# Side-chain swaps in a minibinder for an MmcQ/YjbR protein

The target, an MmcQ/YjbR family DNA-binding protein from Shinella zoogloeoides: MISDDLVTMALGMPGAQENAHFGKRDFRVGEKIFMSLPDPGRAVLKFTPDQQSMVMETDPGLCAPVPGGWGRKGWTSVYFDGADGERVRELIAAAWRNVAPKRLVTPSLH

The starting design, a 68-residue minibinder: MRRRRRRSRREREDDEELIREFKRYARLWKRNGKSSEARYYIDMIRSTFADDEDLKEEFKELFEEAKQ

Folding the sequences together gives this model.
């Protein structure tokens, strides 16, 4: 996978928008960030702490907590080079759900 | 039955630190002409607590004050 694949997946989420400051790309819904692309091959996703632990257990080597307090709050590095595309899409959707307005998360018709 | 909703001492201290950091970034943002670097960290902190209704509201209030 390359970063453009993740950009496509993120912007496919309802209400998602890209923001770029000082060459740093982040992806938002309702002014809240669910993904950023700080380095080639590494994305940062907003997981809950429980989600972070679960992904580390089920997908060894795919992700690691961001250092320090950010990681303790669930911010998680995902190393997407060589990763399965469907799995990464699921992780991006989970991050999006964590910050999206409730009305966008409902499975029913708008 | 375990309630899980009470934050541990460590978690409360982490949250208090982020409140202090938010206020610091808000002052830098205002002083530096609303620069986007300080704003990015403000937005990161608000996003961190998107699933915590009490802290989310507290950071929203602090953000609105900083816009003044």
């Amino acid at each position: 996978m390359i970063s453009d694949d993740l950009v496509t997946m993120a912007l496919g989420m309802p209400g998602a928008q890209e923001n770029a400051h000082f060459g740093k790309r982040d992806f938002r819904v309702g002014e809240k960030i669910f993904m950023s692309l700080p380095d080639p091959g590494r994305a940062v996703l907003k997981f809950t702490p429980d989600q972070q632990s679960m992904v580390m257990e089920t997908d060894p080597g795919l992700c690691a907590p961001v250092p320090g307090g950010w990681g303790r709050k669930g911010w998680t590095s995902v190393y997407f080079d060589g990763a399965d595309g469907e799995r990464v899409r699921e992780l991006i959707a989970a991050a999006w759900r964590n910050v999206a307005p409730k009305r966008l998360v409902t499975p029913s018709l708008h | 039955m375990r309630r899980r909703r009470r934050r541990s001492r460590r978690e409360r201290e982490d949250d208090e630190e982020l409140i202090r950091e938010f206020k610091r970034y808000a002052r830098l943002w205002k002083r530096n002409g609303k620069s986007s670097e300080a704003r990015y960290y403000i937005d990161m902190i608000r996003s961190t607590f998107a699933d915590d209704e009490d802290l989310k509201e507290e950071f929203k209030e602090l953000f609105e004050e900083a816009k003044q």

The site on the target includes strand residues His21, Asp26, Arg28, Lys32, Ile33 and Trp75, loop residues Phe22 and Glu31, and helical residues Gly69, Trp70, Arg72, Lys73 and Val99. All structures and effects on binding described here come from computation, not experiment.

Each step makes one swap in the working design, the best binder so far, and is compared with it.

## D15G

Problem: What happens when the binder's Asp15, in helix 1, becomes glycine?

Solution: The variant ranks far lower. Asp15 forms a salt bridge with the target's Lys73, whereas the glycine version cannot be placed confidently on the target. Glycine removes the charge and may also loosen the helix.

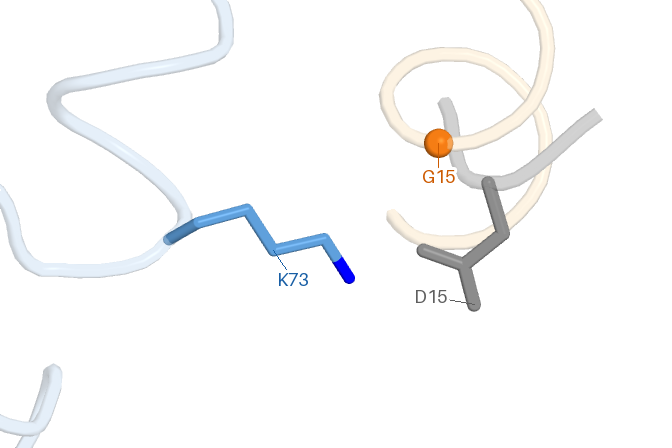
D15G beside the target's Lys73, with the old side chain gray, the new one orange and target residues blue. These views use one predicted model apiece and draw its polar contacts as dashes; the text follows the consensus of the predictions, so the two can differ.

## D15W

Problem: How does tryptophan fare at the same binder position?

Solution: It ranks lower, and no reliable pose emerges. An aromatic ring can lie against a lysine, but here that apparently cannot replace the salt bridge to the target's Lys73.

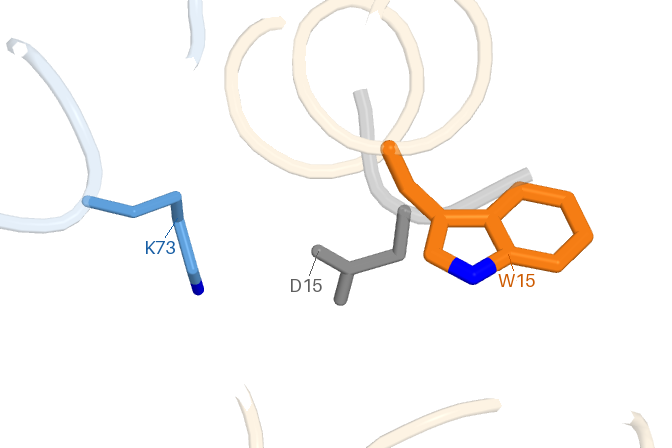
D15W with the target's Lys73.

## D15E

Problem: What if the binder's Asp15 becomes glutamate?

Solution: This swap ranks lower and leaves the binding mode uncertain. Glutamate keeps the negative charge but is one carbon longer, so pairing with the target's Lys73 may depend on reach as well as charge.

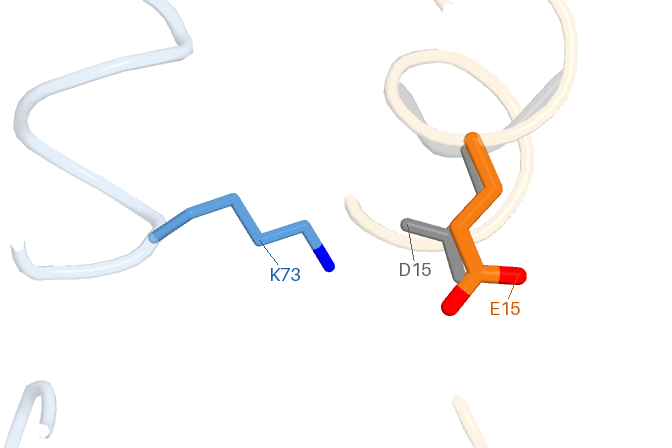
D15E near the target's Lys73.

## M44G

Problem: What follows from changing the binder's Met44, in helix 2, to glycine?

Solution: The design ranks lower. Met44 lies against the target's Ile33, Trp70 and Trp75, a hydrophobic patch suited to its flexible, nonpolar chain. Glycine probably leaves that patch uncovered, though the variant's placement is unreliable.

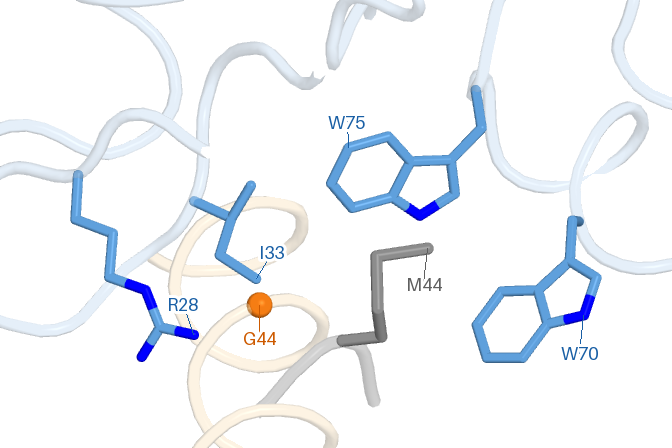
M44G laid onto the earlier design's pose, with the target's Arg28, Ile33, Trp70 and Trp75.

## S47L

Problem: How does leucine compare with the binder's Ser47 in helix 2?

Solution: Leucine ranks lower. Ser47 nestles against the target's Lys32, Ile33 and Trp75 and hydrogen-bonds to the Ile33 backbone. Leucine has no hydroxyl and is probably too bulky for this spot; the model finds no convincing fit.

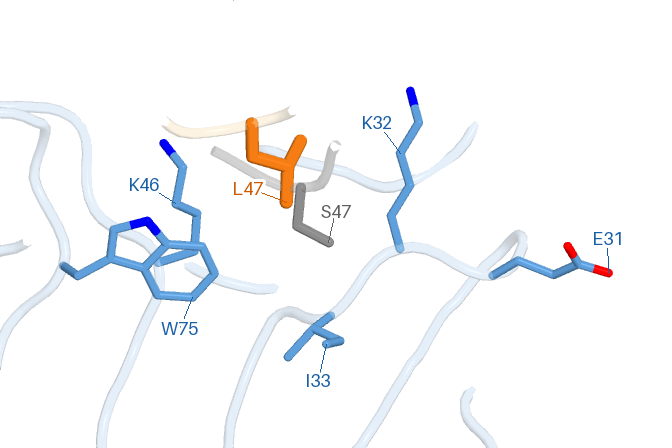
S47L among the target's Glu31, Lys32, Ile33, Lys46 and Trp75.

## R39L

Problem: What does leucine do in place of the binder's Arg39 in helix 2?

Solution: The result ranks lower. Arg39 only grazes the target's Glu31, while Leu39 rests against the target's His21 and Phe22 in a shifted pose. The binder's Asp51 gains a salt bridge with the target's Lys32, but its Ser47 loses packing against that lysine, and its Asp43 comes near the target's like-charged Asp26. These costs may outweigh the new contacts.

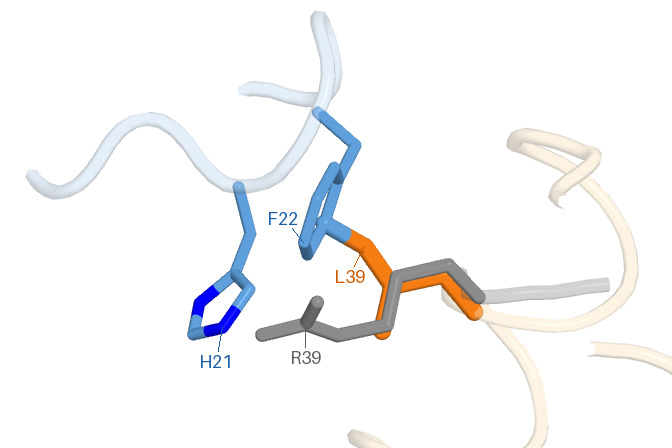
R39L with the target's His21 and Phe22, the old binder laid onto the new pose.

## I45K

Problem: What happens if the binder's Ile45, in helix 2, becomes lysine?

Solution: The variant ranks far lower. Ile45 presses against the target's Trp70, while the lysine version has no dependable pose. A likely cause is trading nonpolar packing for a positive charge at a site already rich in basic residues.

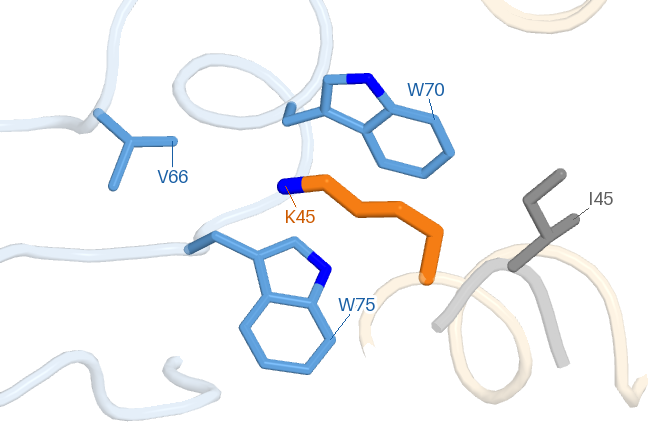
D-side view of I45K with the target's Val66, Trp70 and Trp75.

## D43W

Problem: How does tryptophan fare in place of the binder's Asp43 in helix 2?

Solution: It ranks lower, with its placement left in doubt. Asp43 both touches the target's Arg28 and forms a salt bridge with it. A large neutral ring gives up that charge pairing, which plausibly explains the drop.

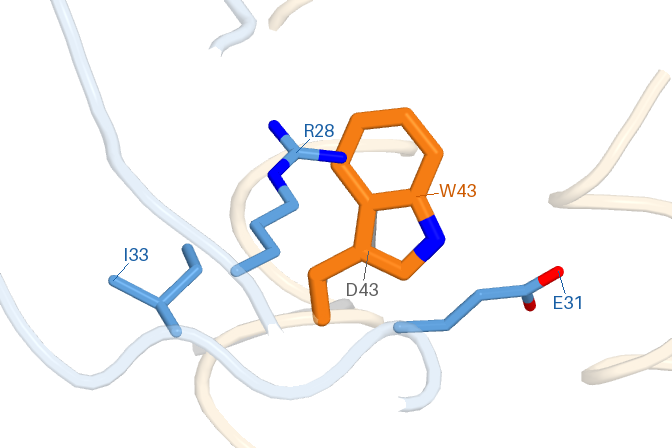
D43W beside the target's Arg28, Glu31 and Ile33.

## E37H

Problem: What if the binder's Glu37, in helix 2, becomes histidine?

Solution: Histidine ranks lower. Glu37 leans on the target's Phe22, and the variant yields no trustworthy pose. A ring could in principle also pack against phenylalanine, so the contacts do not explain this result.

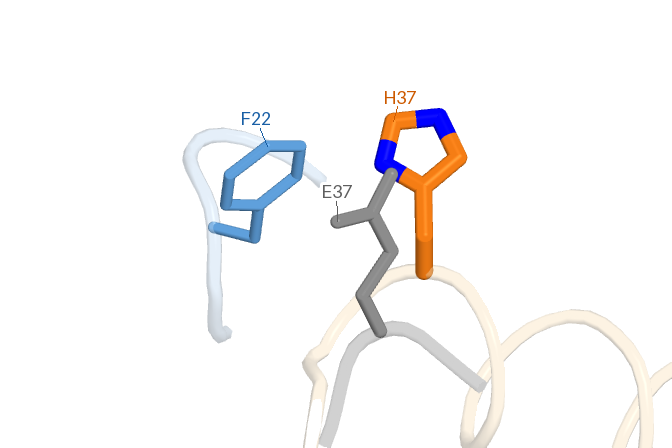
E37H next to the target's Phe22.

## R10W

Problem: What comes of replacing the binder's Arg10, in helix 1, with tryptophan?

Solution: The swap ranks lower. Arg10 lies against the target's Arg72 despite their matching charges, whereas Trp10 makes no consistent contact with the target. The lost packing may matter more than the relief from repulsion.

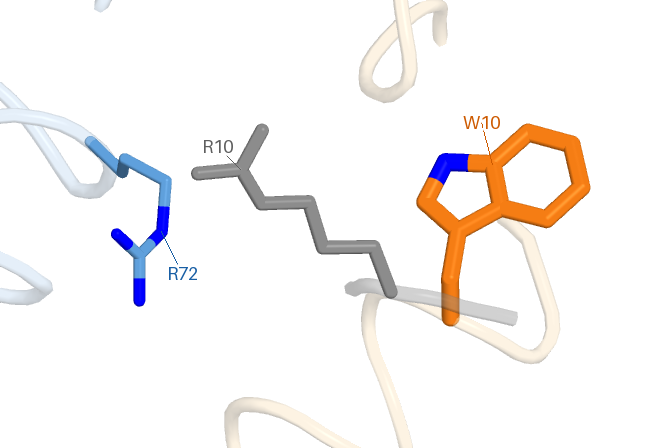
R10W with the target's Arg72.

## D15A

Problem: How does alanine do in place of the binder's Asp15?

Solution: It ranks far lower, and the pose is uncertain. Alanine suits helices, so a loosened backbone is an unlikely cause. With glycine, tryptophan and glutamate also falling short, the simplest inference is that the target's Lys73 favors a short acidic partner here.

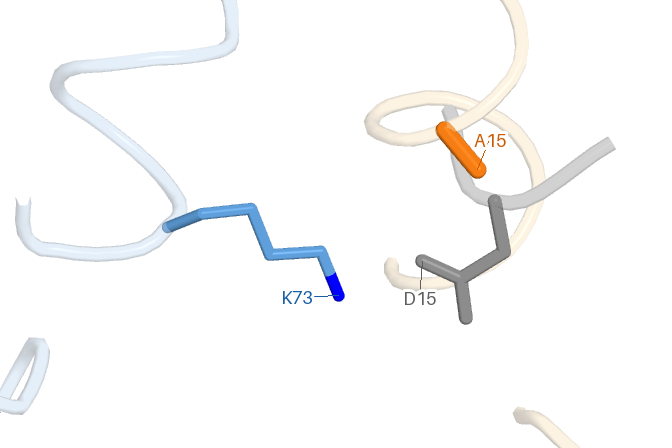
D15A beside the target's Lys73.

## Y40I

Problem: What happens when the binder's Tyr40, in helix 2, becomes isoleucine?

Solution: The design ranks lower. Tyr40 contacts the target's Ile33, but the isoleucine variant settles into no clear pose. Its shorter, branched side chain may lack the reach or the polar group this position needs.

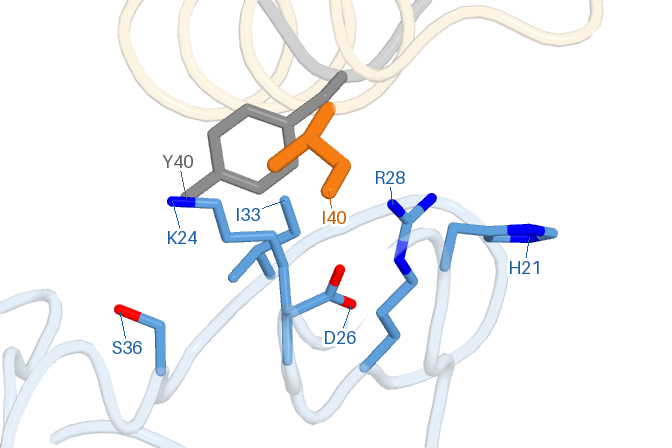
Y40I among the target's His21, Lys24, Asp26, Arg28, Ile33 and Ser36.

## L18F

Problem: How does phenylalanine compare with the binder's Leu18 in helix 1?

Solution: Phenylalanine ranks far higher, and L18F joins the working design, until now the unchanged start. Leu18 touches only the target's Lys73; Phe18 keeps that contact and also reaches Gly69 and Trp70. The broad ring probably fits well because glycine leaves room for a close approach and tryptophan offers an aromatic neighbor.

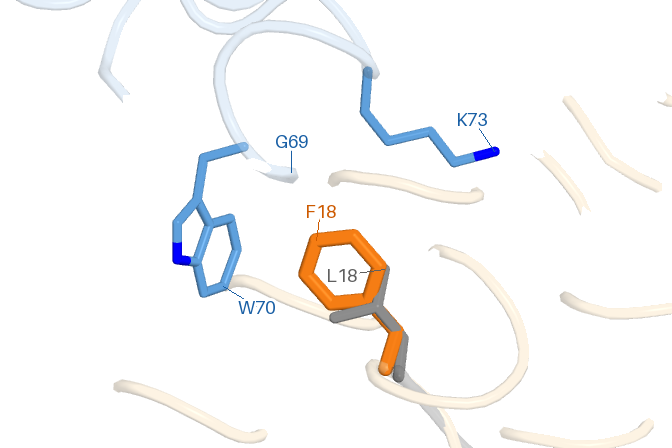
L18F with the target's Gly69, Trp70 and Lys73.

## Y40W

Problem: With Phe18 in place, what if the binder's Tyr40 becomes tryptophan?

Solution: This ranks higher, and the working design now carries L18F and Y40W. In the Phe18 design, Tyr40 rests against the target's His21 and Asp26. Trp40 keeps the His21 packing and hydrogen-bonds to Asp26, presumably through its ring NH. That bond may account for the gain, which comes even though the binder's Tyr41 loses a hydrogen bond to the target's Lys24 and the binder's Arg46 approaches the target's like-charged Lys32.

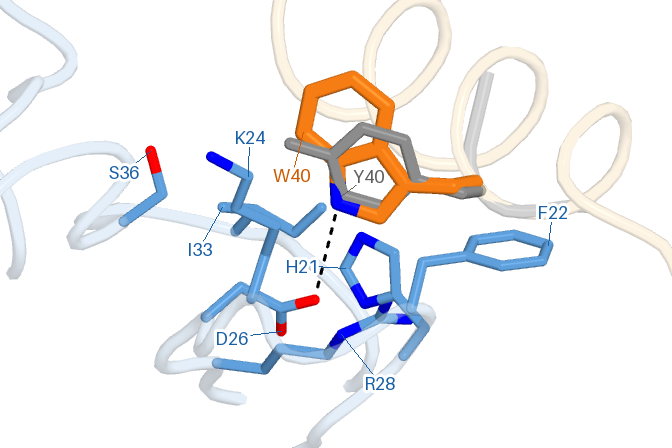
Y40W among the target's His21, Phe22, Lys24, Asp26, Arg28, Ile33 and Ser36.

## F49E

Problem: What does glutamate do in place of the binder's Phe49 in helix 2?

Solution: It ranks far lower. Phe49 lies against the target's Lys73, and although glutamate could complement that charge, the variant cannot be positioned with confidence. The ring likely covers the lysine's hydrocarbon stem and may also support the binder's own fold.

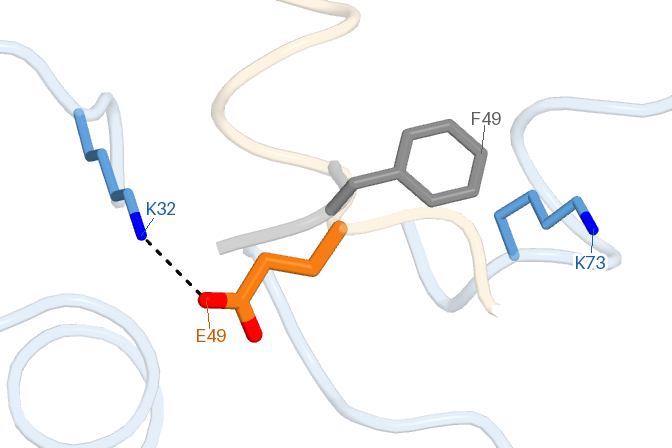
F49E near the target's Lys32 and Lys73.

## W40F

Problem: What happens when the binder's Trp40 becomes phenylalanine?

Solution: The variant ranks far lower, so Trp40 stays. Phe40 packs against the target's Phe22 and Ile33, giving up the His21 contact and the hydrogen bond to Asp26. The binder's Ala50 gains contact with the target's Lys32, evidently without compensating. Like isoleucine, phenylalanine has no side-chain hydrogen-bond donor, suggesting that this position benefits from a large ring that carries one.

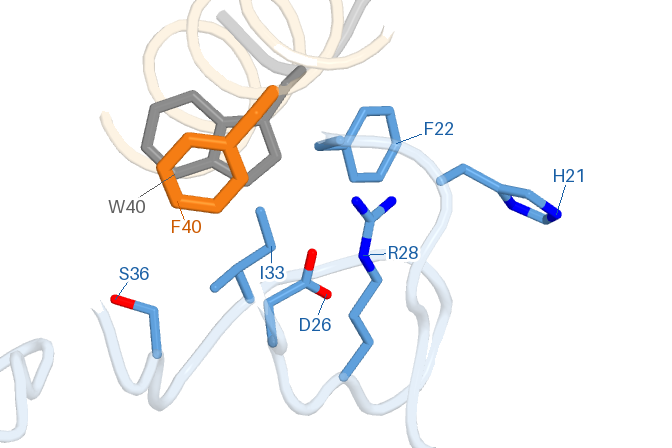
W40F among the target's His21, Phe22, Asp26, Arg28, Ile33 and Ser36.

## What this target wants from a binder

The best design overall carries L18F and Y40W, ranks far higher than the start and has a confidently predicted interface.

Its sequence: MRRRRRRSRREREDDEEFIREFKRYARLWKRNGKSSEARWYIDMIRSTFADDEDLKEEFKELFEEAKQ

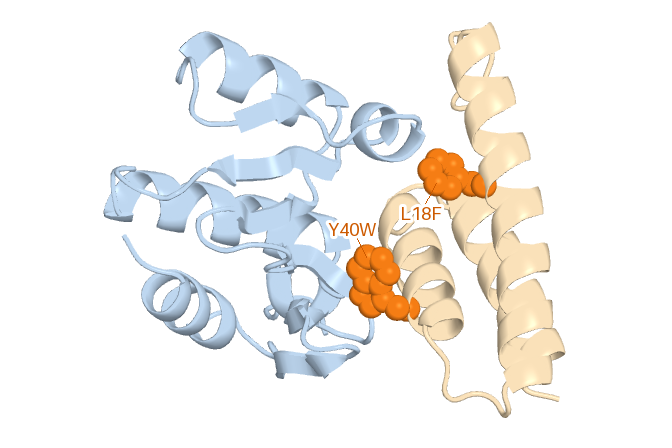
The final complex, with the target pale blue, the binder pale orange and the side chains that differ from the start as orange spheres.

The predictions favor nonpolar cover for the target's hydrophobic surfaces: binder Met44 on Ile33, Trp70 and Trp75, Ile45 on Trp70, Phe18 across Gly69, Trp70 and Lys73, and Phe49 on Lys73.

They also favor well-placed polar groups. Binder Asp15 pairs with the target's Lys73 and Asp43 with its Arg28, while the small Ser47 bonds to its Ile33 backbone. At binder position 40, tryptophan does best of the residues tried, combining packing on the target's His21 with a hydrogen bond to its Asp26. Binder Asp14 and Thr48 form a salt bridge to the target's Arg72 and a hydrogen bond to its Trp75, respectively, though neither is tested by a swap.

The predictions argue against charges at binder positions 45 and 49, glycine at 44, bulk at 43 or 47, and even the conservative glutamate at 15. They also favor keeping the binder's Arg10, Glu37 and Arg39 over the replacements tried, so removing a like-charge pair or adding a hydrophobic contact is no guarantee of better predicted binding.